Designing a minibinder against a Streptomyces peptidoglycan binding-like domain

The starting design is a helical minibinder of 91 residues with no reliably predicted way of sitting on its target, a peptidoglycan binding-like domain-containing protein from Streptomyces. All structures and effects on binding described here are computed from a model of the interface, and none is measured.

Target sequence, possibly one domain of the full protein: MLREGDSGPEVVELQQRLTQLLQYIGVADGKYDAGLRRIVSSYQDQHDITGDPDGVYGENTRRDLESRTDEP

Starting design: SKKEKEKFIKKVKKAIKKVIQKFEKKDPSLRSDEEFQEAEEEIAAALRKVLSMKSKDEVYESLMDFLEELAKDHPEIAEEIMDEVEKAYNS

Predicted complex (target, then binder):
């Protein structure tokens, strides 16, 4: 589960997968900032994802995103 | 054709990413600037919108219209993206 304030290679992967879908166009720097939180929140609304907190990349959001993207 | 559209979108995506990286390299504080982050989100939304268009020409027109609106609040980045989109369109 990733959220605002987190950093590391899992955040890089999140950013790269969102880039594949043109949801993210910034640098994949591995920092879960406020901008990334807004993008994850928007992604959750766009795909009707439930079960994860708003703007938090949890199991449900990860499962959906991984189903739509290739491993980077 | 669909192939020409996809090729053009790939070029535009790469060019936009390059422009954004250039701006953030010159001024790292932009990565935490709310207005700049909102502009990035608007650019991403514009790119997603053009994926459903049928031709390279429709994509170009939609992007240029969006960039003219973006230039009202973010003239420097919008103008650089316009230059890159025009280059990709004519290449």
């Amino acid at each position: 589960m990733l959220r605002e304030g987190d950093s590391g290679p899992e955040v890089v992967e999140l950013q790269q997968r969102l880039t594949q879908l043109l949801q993210y166009i910034g640098v994949a720097d591995g920092k879960y900032d406020a901008g990334l939180r807004r993008i994850v929140s928007s992604y959750q609304d766009q795909h009707d994802i439930t079960g994860d907190p708003d703007g938090v990349y949890g199991e449900n959001t990860r499962r959906d995103l991984e189903s739509r993207t290739d491993e980077p | 054709s669909k192939k020409e559209k996809e090729k053009f979108i790939k070029k535009v995506k790469k060019a936009i990413k390059k422009v954004i990286q250039k701006f953030e390299k010159k001024d790292p504080s932009l990565r935490s600037d709310e207005e700049f982050q909102e502009a990035e989100e608007e650019i991403a939304a514009a790119l997603r919108k053009v994926l459903s268009m049928k031709s390279k020409d429709e994509v170009y027109e939609s992007l240029m219209d969006f960039l003219e609106e973006l230039a009202k609040d973010h003239p420097e980045i919008a103008e650089e993206i316009m230059d890159e989109v025009e280059k990709a369109y004519n290449s």

Each mutant is built on the running best, which is initially the starting design, and compared with it. Mutations are always in the binder.

Should Q37T and R48V be adopted together, the target is predicted to be held more weakly. Both lie in helix 3, where they replace long polar side chains with short, branched ones that generally suit a helix less well. The binder has no settled placement before or after, so contacts cannot explain the loss, and neither mutation is kept.

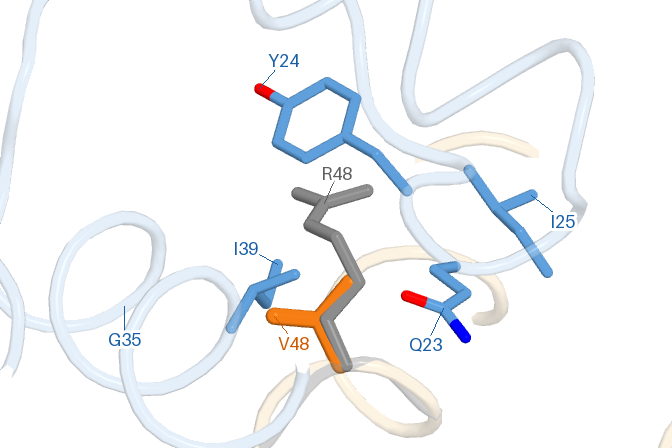
R48V near target Q23, Y24, I25, G35 and I39, with the old binder laid onto the new pose, the old side chain gray, the new one orange and target residues blue. In every panel, a dashed line is a polar contact in that particular model; only those that persist from model to model count as bonds in the text.

Modeling suggests that with Q21D the binder loses affinity for the target. The mutation shortens a helix 1 side chain and gives it a negative charge. Neither version docks convincingly, which leaves the cause open, and Q21 stays.

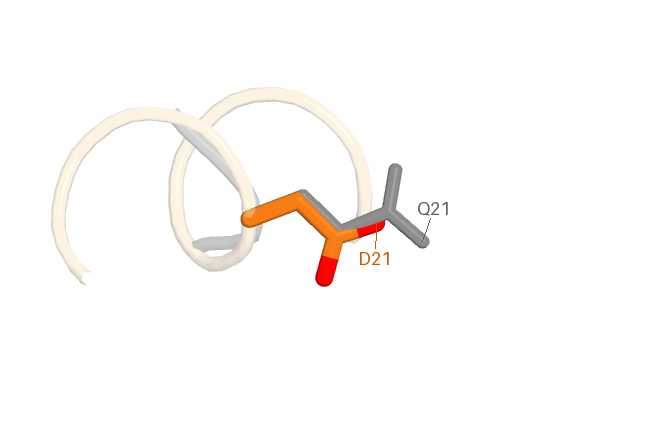
Q21D, with the old binder laid onto the new pose and no target residue near enough to draw.

The E42D mutant is predicted to perform like the running best. This helix 3 mutation keeps the charge and trims the side chain by one carbon. The binder's placement remains uncertain, and the mutation is not carried forward.

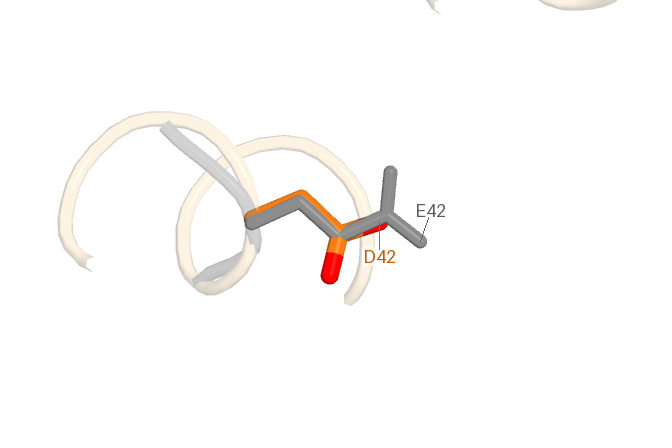
E42D, with no target residue near enough to draw.

For L47K, the computed call on binding is unchanged relative to the running best. A hydrophobic side chain in helix 3 becomes a flexible, positive one. The leucine has no dependable contact to compare, and the lysine only grazes target T50, apparently too little to matter. L47 stays.

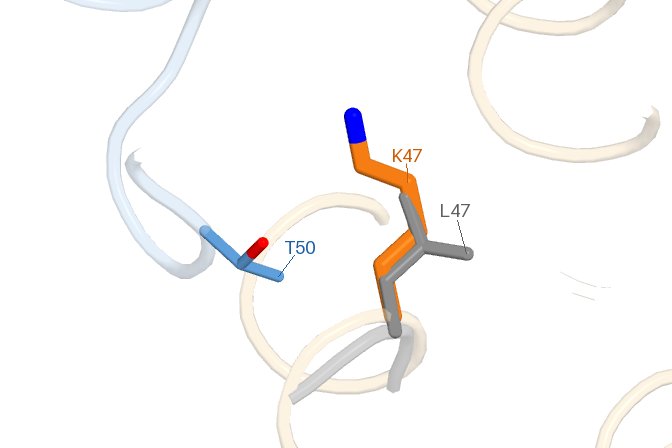
L47K near target T50, with the old binder laid onto the new pose.

If Q37R is adopted, the binder is expected to grip the target more weakly. The mutation adds length and positive charge to helix 3, but with no trustworthy pose for either version, no particular contact can be blamed. It is dropped.

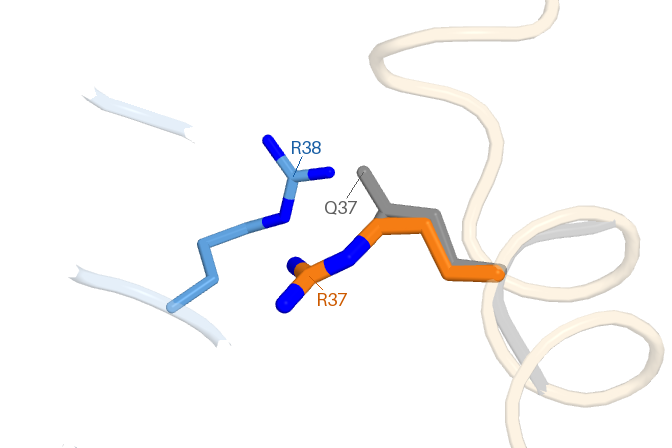
Q37R near target R38, with the old binder laid onto the new pose.

Modeling suggests that E24D and L47E together cost the binder affinity. One shortens an acid in helix 1, and the other replaces a helix 3 leucine with an acid. The binder still finds no definite site, the two effects cannot be separated, and the starting design remains the running best.

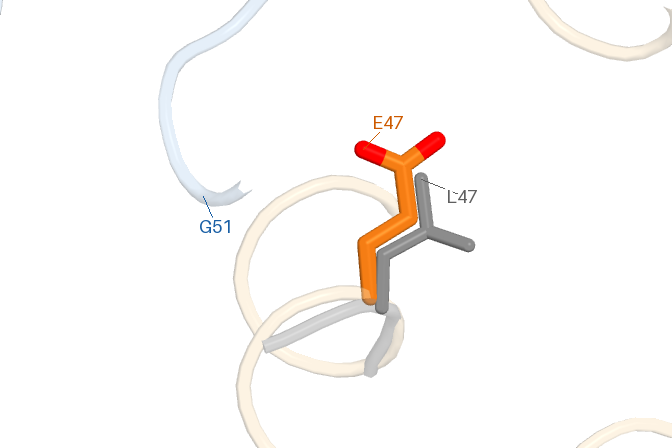
L47E near target G51, with the old binder laid onto the new pose.

The K17I mutant is predicted to outperform the running best by a wide margin. Where the lysine version has no settled pose, the new isoleucine in helix 1 packs against I25 in a target loop. Replacing a charged, mobile side chain with a compact hydrophobic one plausibly lets the binder bury I25, giving it an anchor on the target. K17I is carried forward.

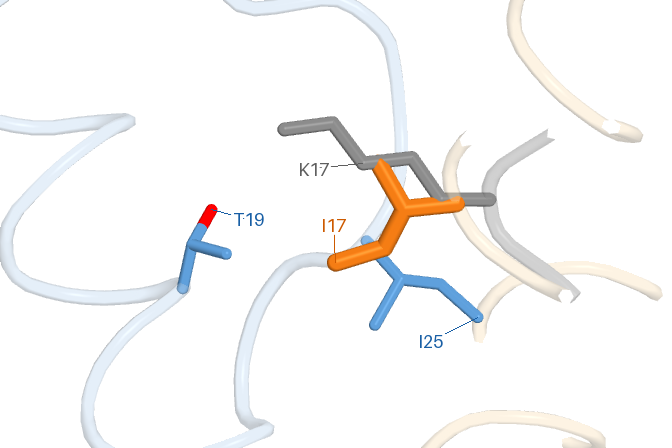
K17I with target T19 and I25.

For Q21H, the computed call is a large improvement on the running best. Position 21 lies one turn along helix 1 from I17, and its glutamine rests against target V27. Histidine packs against both G26 and V27 and hydrogen bonds to the backbone of target I25 and G26. Its ring probably suits this loop because it offers a flat packing face and polar nitrogens, while glycine leaves the target backbone accessible. Elsewhere, binder R31 gains a hydrogen bond to target Y24 and stops packing against D29, and binder R48 comes to rest on target Q23. Q21H joins K17I in the running best.

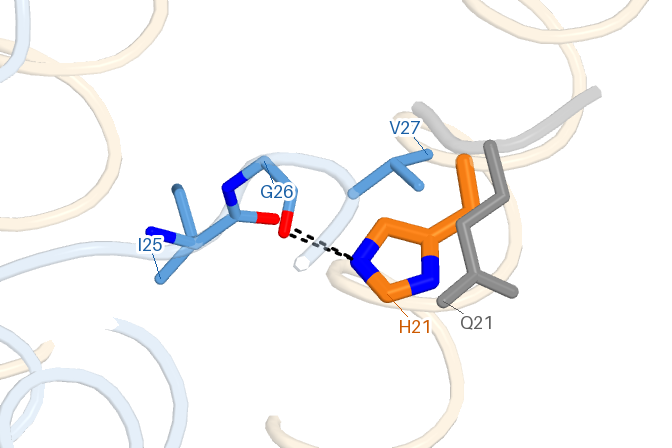
Q21H with target I25, G26 and V27.

Should E40Q and I81L be adopted, the target is predicted to be held far more weakly. E40 in helix 3 only brushes target I25 and G26, whereas the glutamine packs against I25. Position 81, in helix 5, makes no lasting target contact with either side chain. Binder L51 picks up packing on target L22, but H21 loses its backbone hydrogen bonds and its packing on G26. That loss may outweigh the added packing, though this mutant alone cannot say which mutation causes it. Neither is kept.

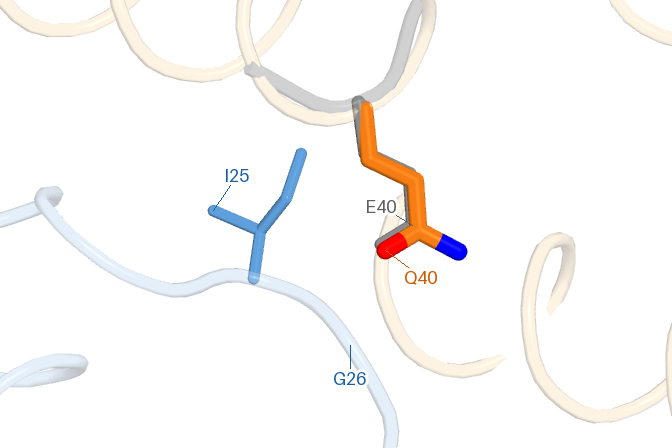
E40Q with target I25 and G26.

Modeling suggests that with E40Y and E41Q the binder loses much of its affinity. Beforehand, E40 lightly touches target I25 and G26, and E41 forms a salt bridge with target R38 and packs against I39. Afterward, the binder has no reliable pose. Tyrosine may crowd the loop, and glutamine lacks the charge to pair with R38, so either could be responsible. Both glutamates stay.

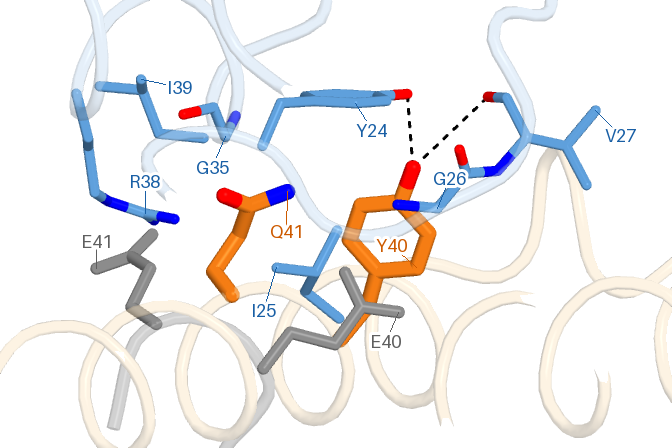
E40Y and E41Q with target Y24, I25, G26, V27, G35, R38 and I39.

The mutant carrying R31E and L47F is predicted to fall far short of the running best. R31 in helix 2 hydrogen bonds to target Y24 and forms salt bridges with D29 and D33, while L47 packs against target L22. With the mutations, the model no longer places the binder with confidence. A glutamate facing the target's aspartates is likely to be repelled, and phenylalanine may fit poorly beside L22, but their shares of the loss are unknown. Both are dropped.

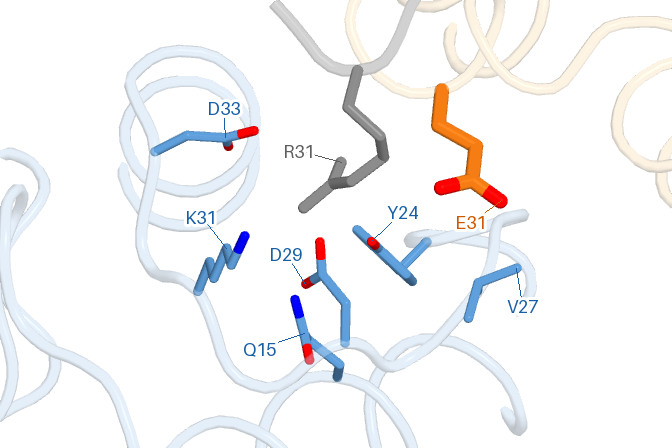
R31E with target Q15, Y24, V27, D29, K31 and D33.

For E40Q alone, the computed call is weaker binding than the running best. Like the glutamate, the glutamine only skims target I25 and G26. Binder R31 gains a hydrogen bond to the backbone of target K31, and binder L51 meets target L22, but H21 again loses its backbone hydrogen bonds and its packing on G26. E40Q is therefore enough to disturb H21 in this model, without I81L. The drop is smaller than for that pair, for reasons the contacts leave unclear. E40 stays.

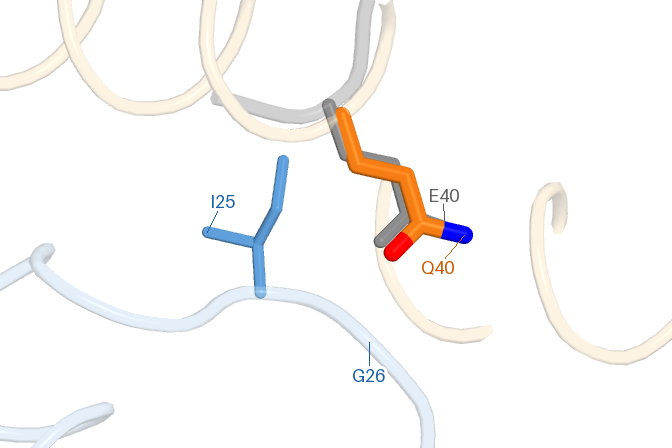
E40Q with target I25 and G26.

If E61N is adopted, the target is expected to be held about equally tightly. Neither side chain at this helix 4 position stays in contact with the target, which probably explains why removing the charge matters little. The mutation is not carried forward.

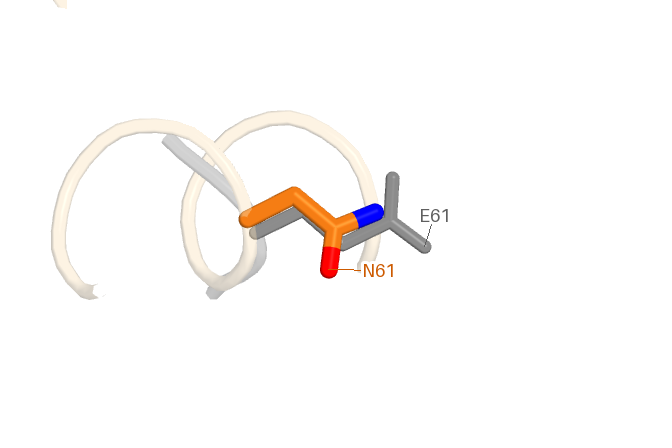
E61N, with no target residue near enough to draw.

Modeling suggests that with E24R the binder's affinity falls sharply. E24 in helix 1 packs against target G26 and V27 and hydrogen bonds to the V27 backbone, whereas arginine hardly reaches V27. Neighboring H21 also loses its backbone hydrogen bonds and its packing on G26. New contacts from binder K13 to the backbone of target T19, and from binder L51 to target L22, do not compensate. Glutamate can accept a hydrogen bond from a backbone amide and arginine cannot, which may be why E24 fits this loop better. E24 stays.

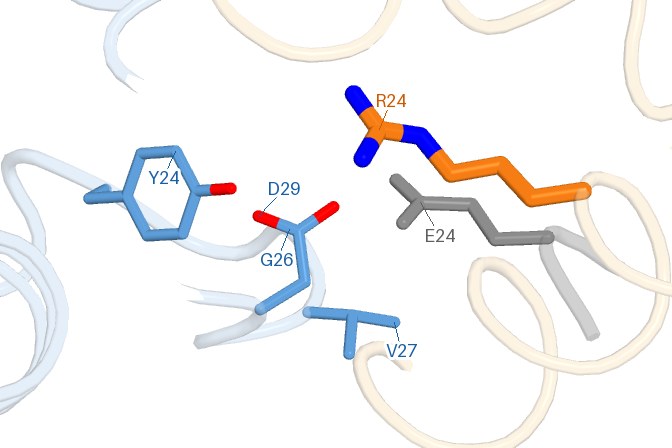
E24R with target Y24, G26, V27 and D29.

The mutant carrying I20V and E38L is predicted to outperform the running best. In helix 1, the smaller valine keeps the isoleucine's packing on target I25. In helix 3, binder E38 makes only glancing contact with target R38, while leucine packs against it, presumably along the nonpolar part of the arginine. Binder E40 now packs against I25 too. The fit may be closer at both places, but neither mutation is tested alone, so the credit is shared. Both are carried forward.

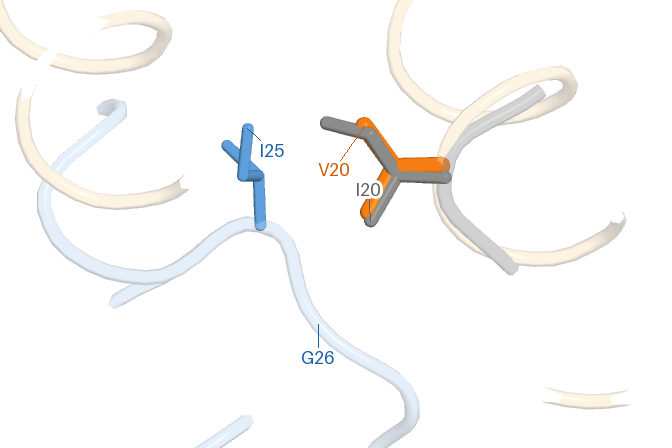
I20V with target I25 and G26.

For R31M, the computed call is essentially unchanged relative to the running best. In this design R31 forms a salt bridge with target D29, and methionine packs against D29 instead. The positive charge thus seems dispensable here, with a long neutral side chain serving about as well. R31 is retained.

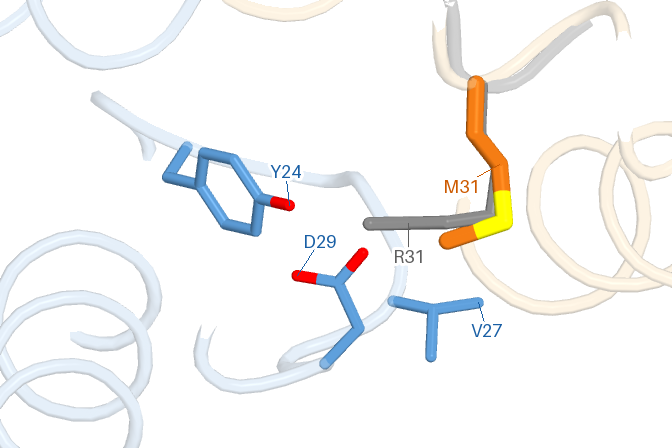
R31M with target Y24, V27 and D29.

Should R31M and E40Q be adopted together, the target is predicted to be held far more weakly. Position 31 gives up its salt bridge with target D29, and this time the methionine finds no lasting contact. Q40 keeps the glutamate's packing on target I25 and adds hydrogen bonds to the backbone of I25 and G26. However, binder E24 stops packing on G26 and lies near the like charge of target D29. Since R31M alone is neutral and E40Q alone is unfavorable on an earlier design, E40Q or its combination with R31M is the likelier cause. Despite its new hydrogen bonds, the mutant is dropped.

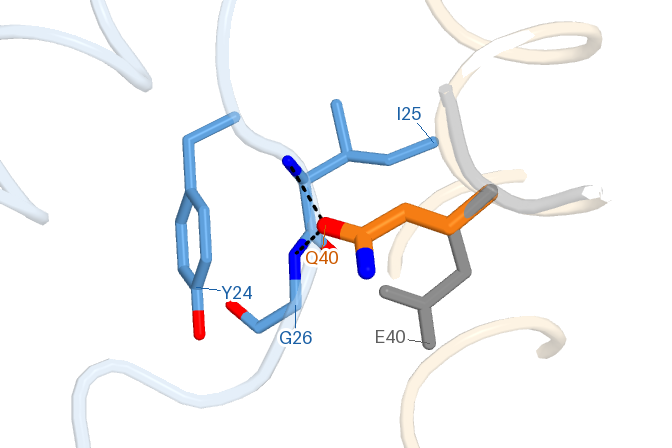
E40Q with target Y24, I25 and G26.

The best design overall carries K17I, I20V, Q21H and E38L. It has a confidently modeled interface and is predicted to bind far better than the starting design.

Final design: SKKEKEKFIKKVKKAIIKVVHKFEKKDPSLRSDEEFQLAEEEIAAALRKVLSMKSKDEVYESLMDFLEELAKDHPEIAEEIMDEVEKAYNS

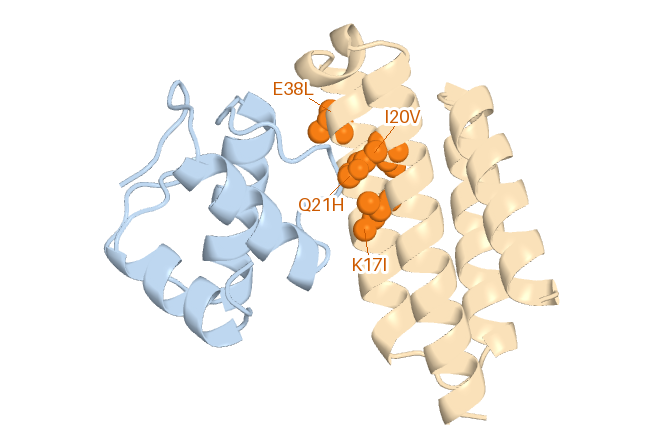
The whole final complex, with the target pale blue, the binder pale orange and side chains that differ from the start as orange spheres.

The predictions favor a binder that encloses target I25 and reaches the loop backbone beside it. Hydrophobic I17, V20, I43 and A44 surround I25, with isoleucine strongly preferred to lysine at position 17. H21 and E24 supply hydrogen bonds to the backbone from target I25 to V27, and binder K13, L47 and R48 cover target L22. At target R38, the favored design combines salt bridges from E34 and E41 with packing from L38. Binder Q37 hydrogen bonds to target D33, and position 31, facing target D29, accepts arginine or methionine.

The predictions argue against arginine at position 24 and against replacing E40, since every mutant altered there fares worse. An acid at 31, extra bulk at 47 and loss of the charge at 41 also deserve caution, although each is tested only in a pair. In these models, adding a contact does not pay when it comes with a poorer fit of H21 or E24 against the target loop.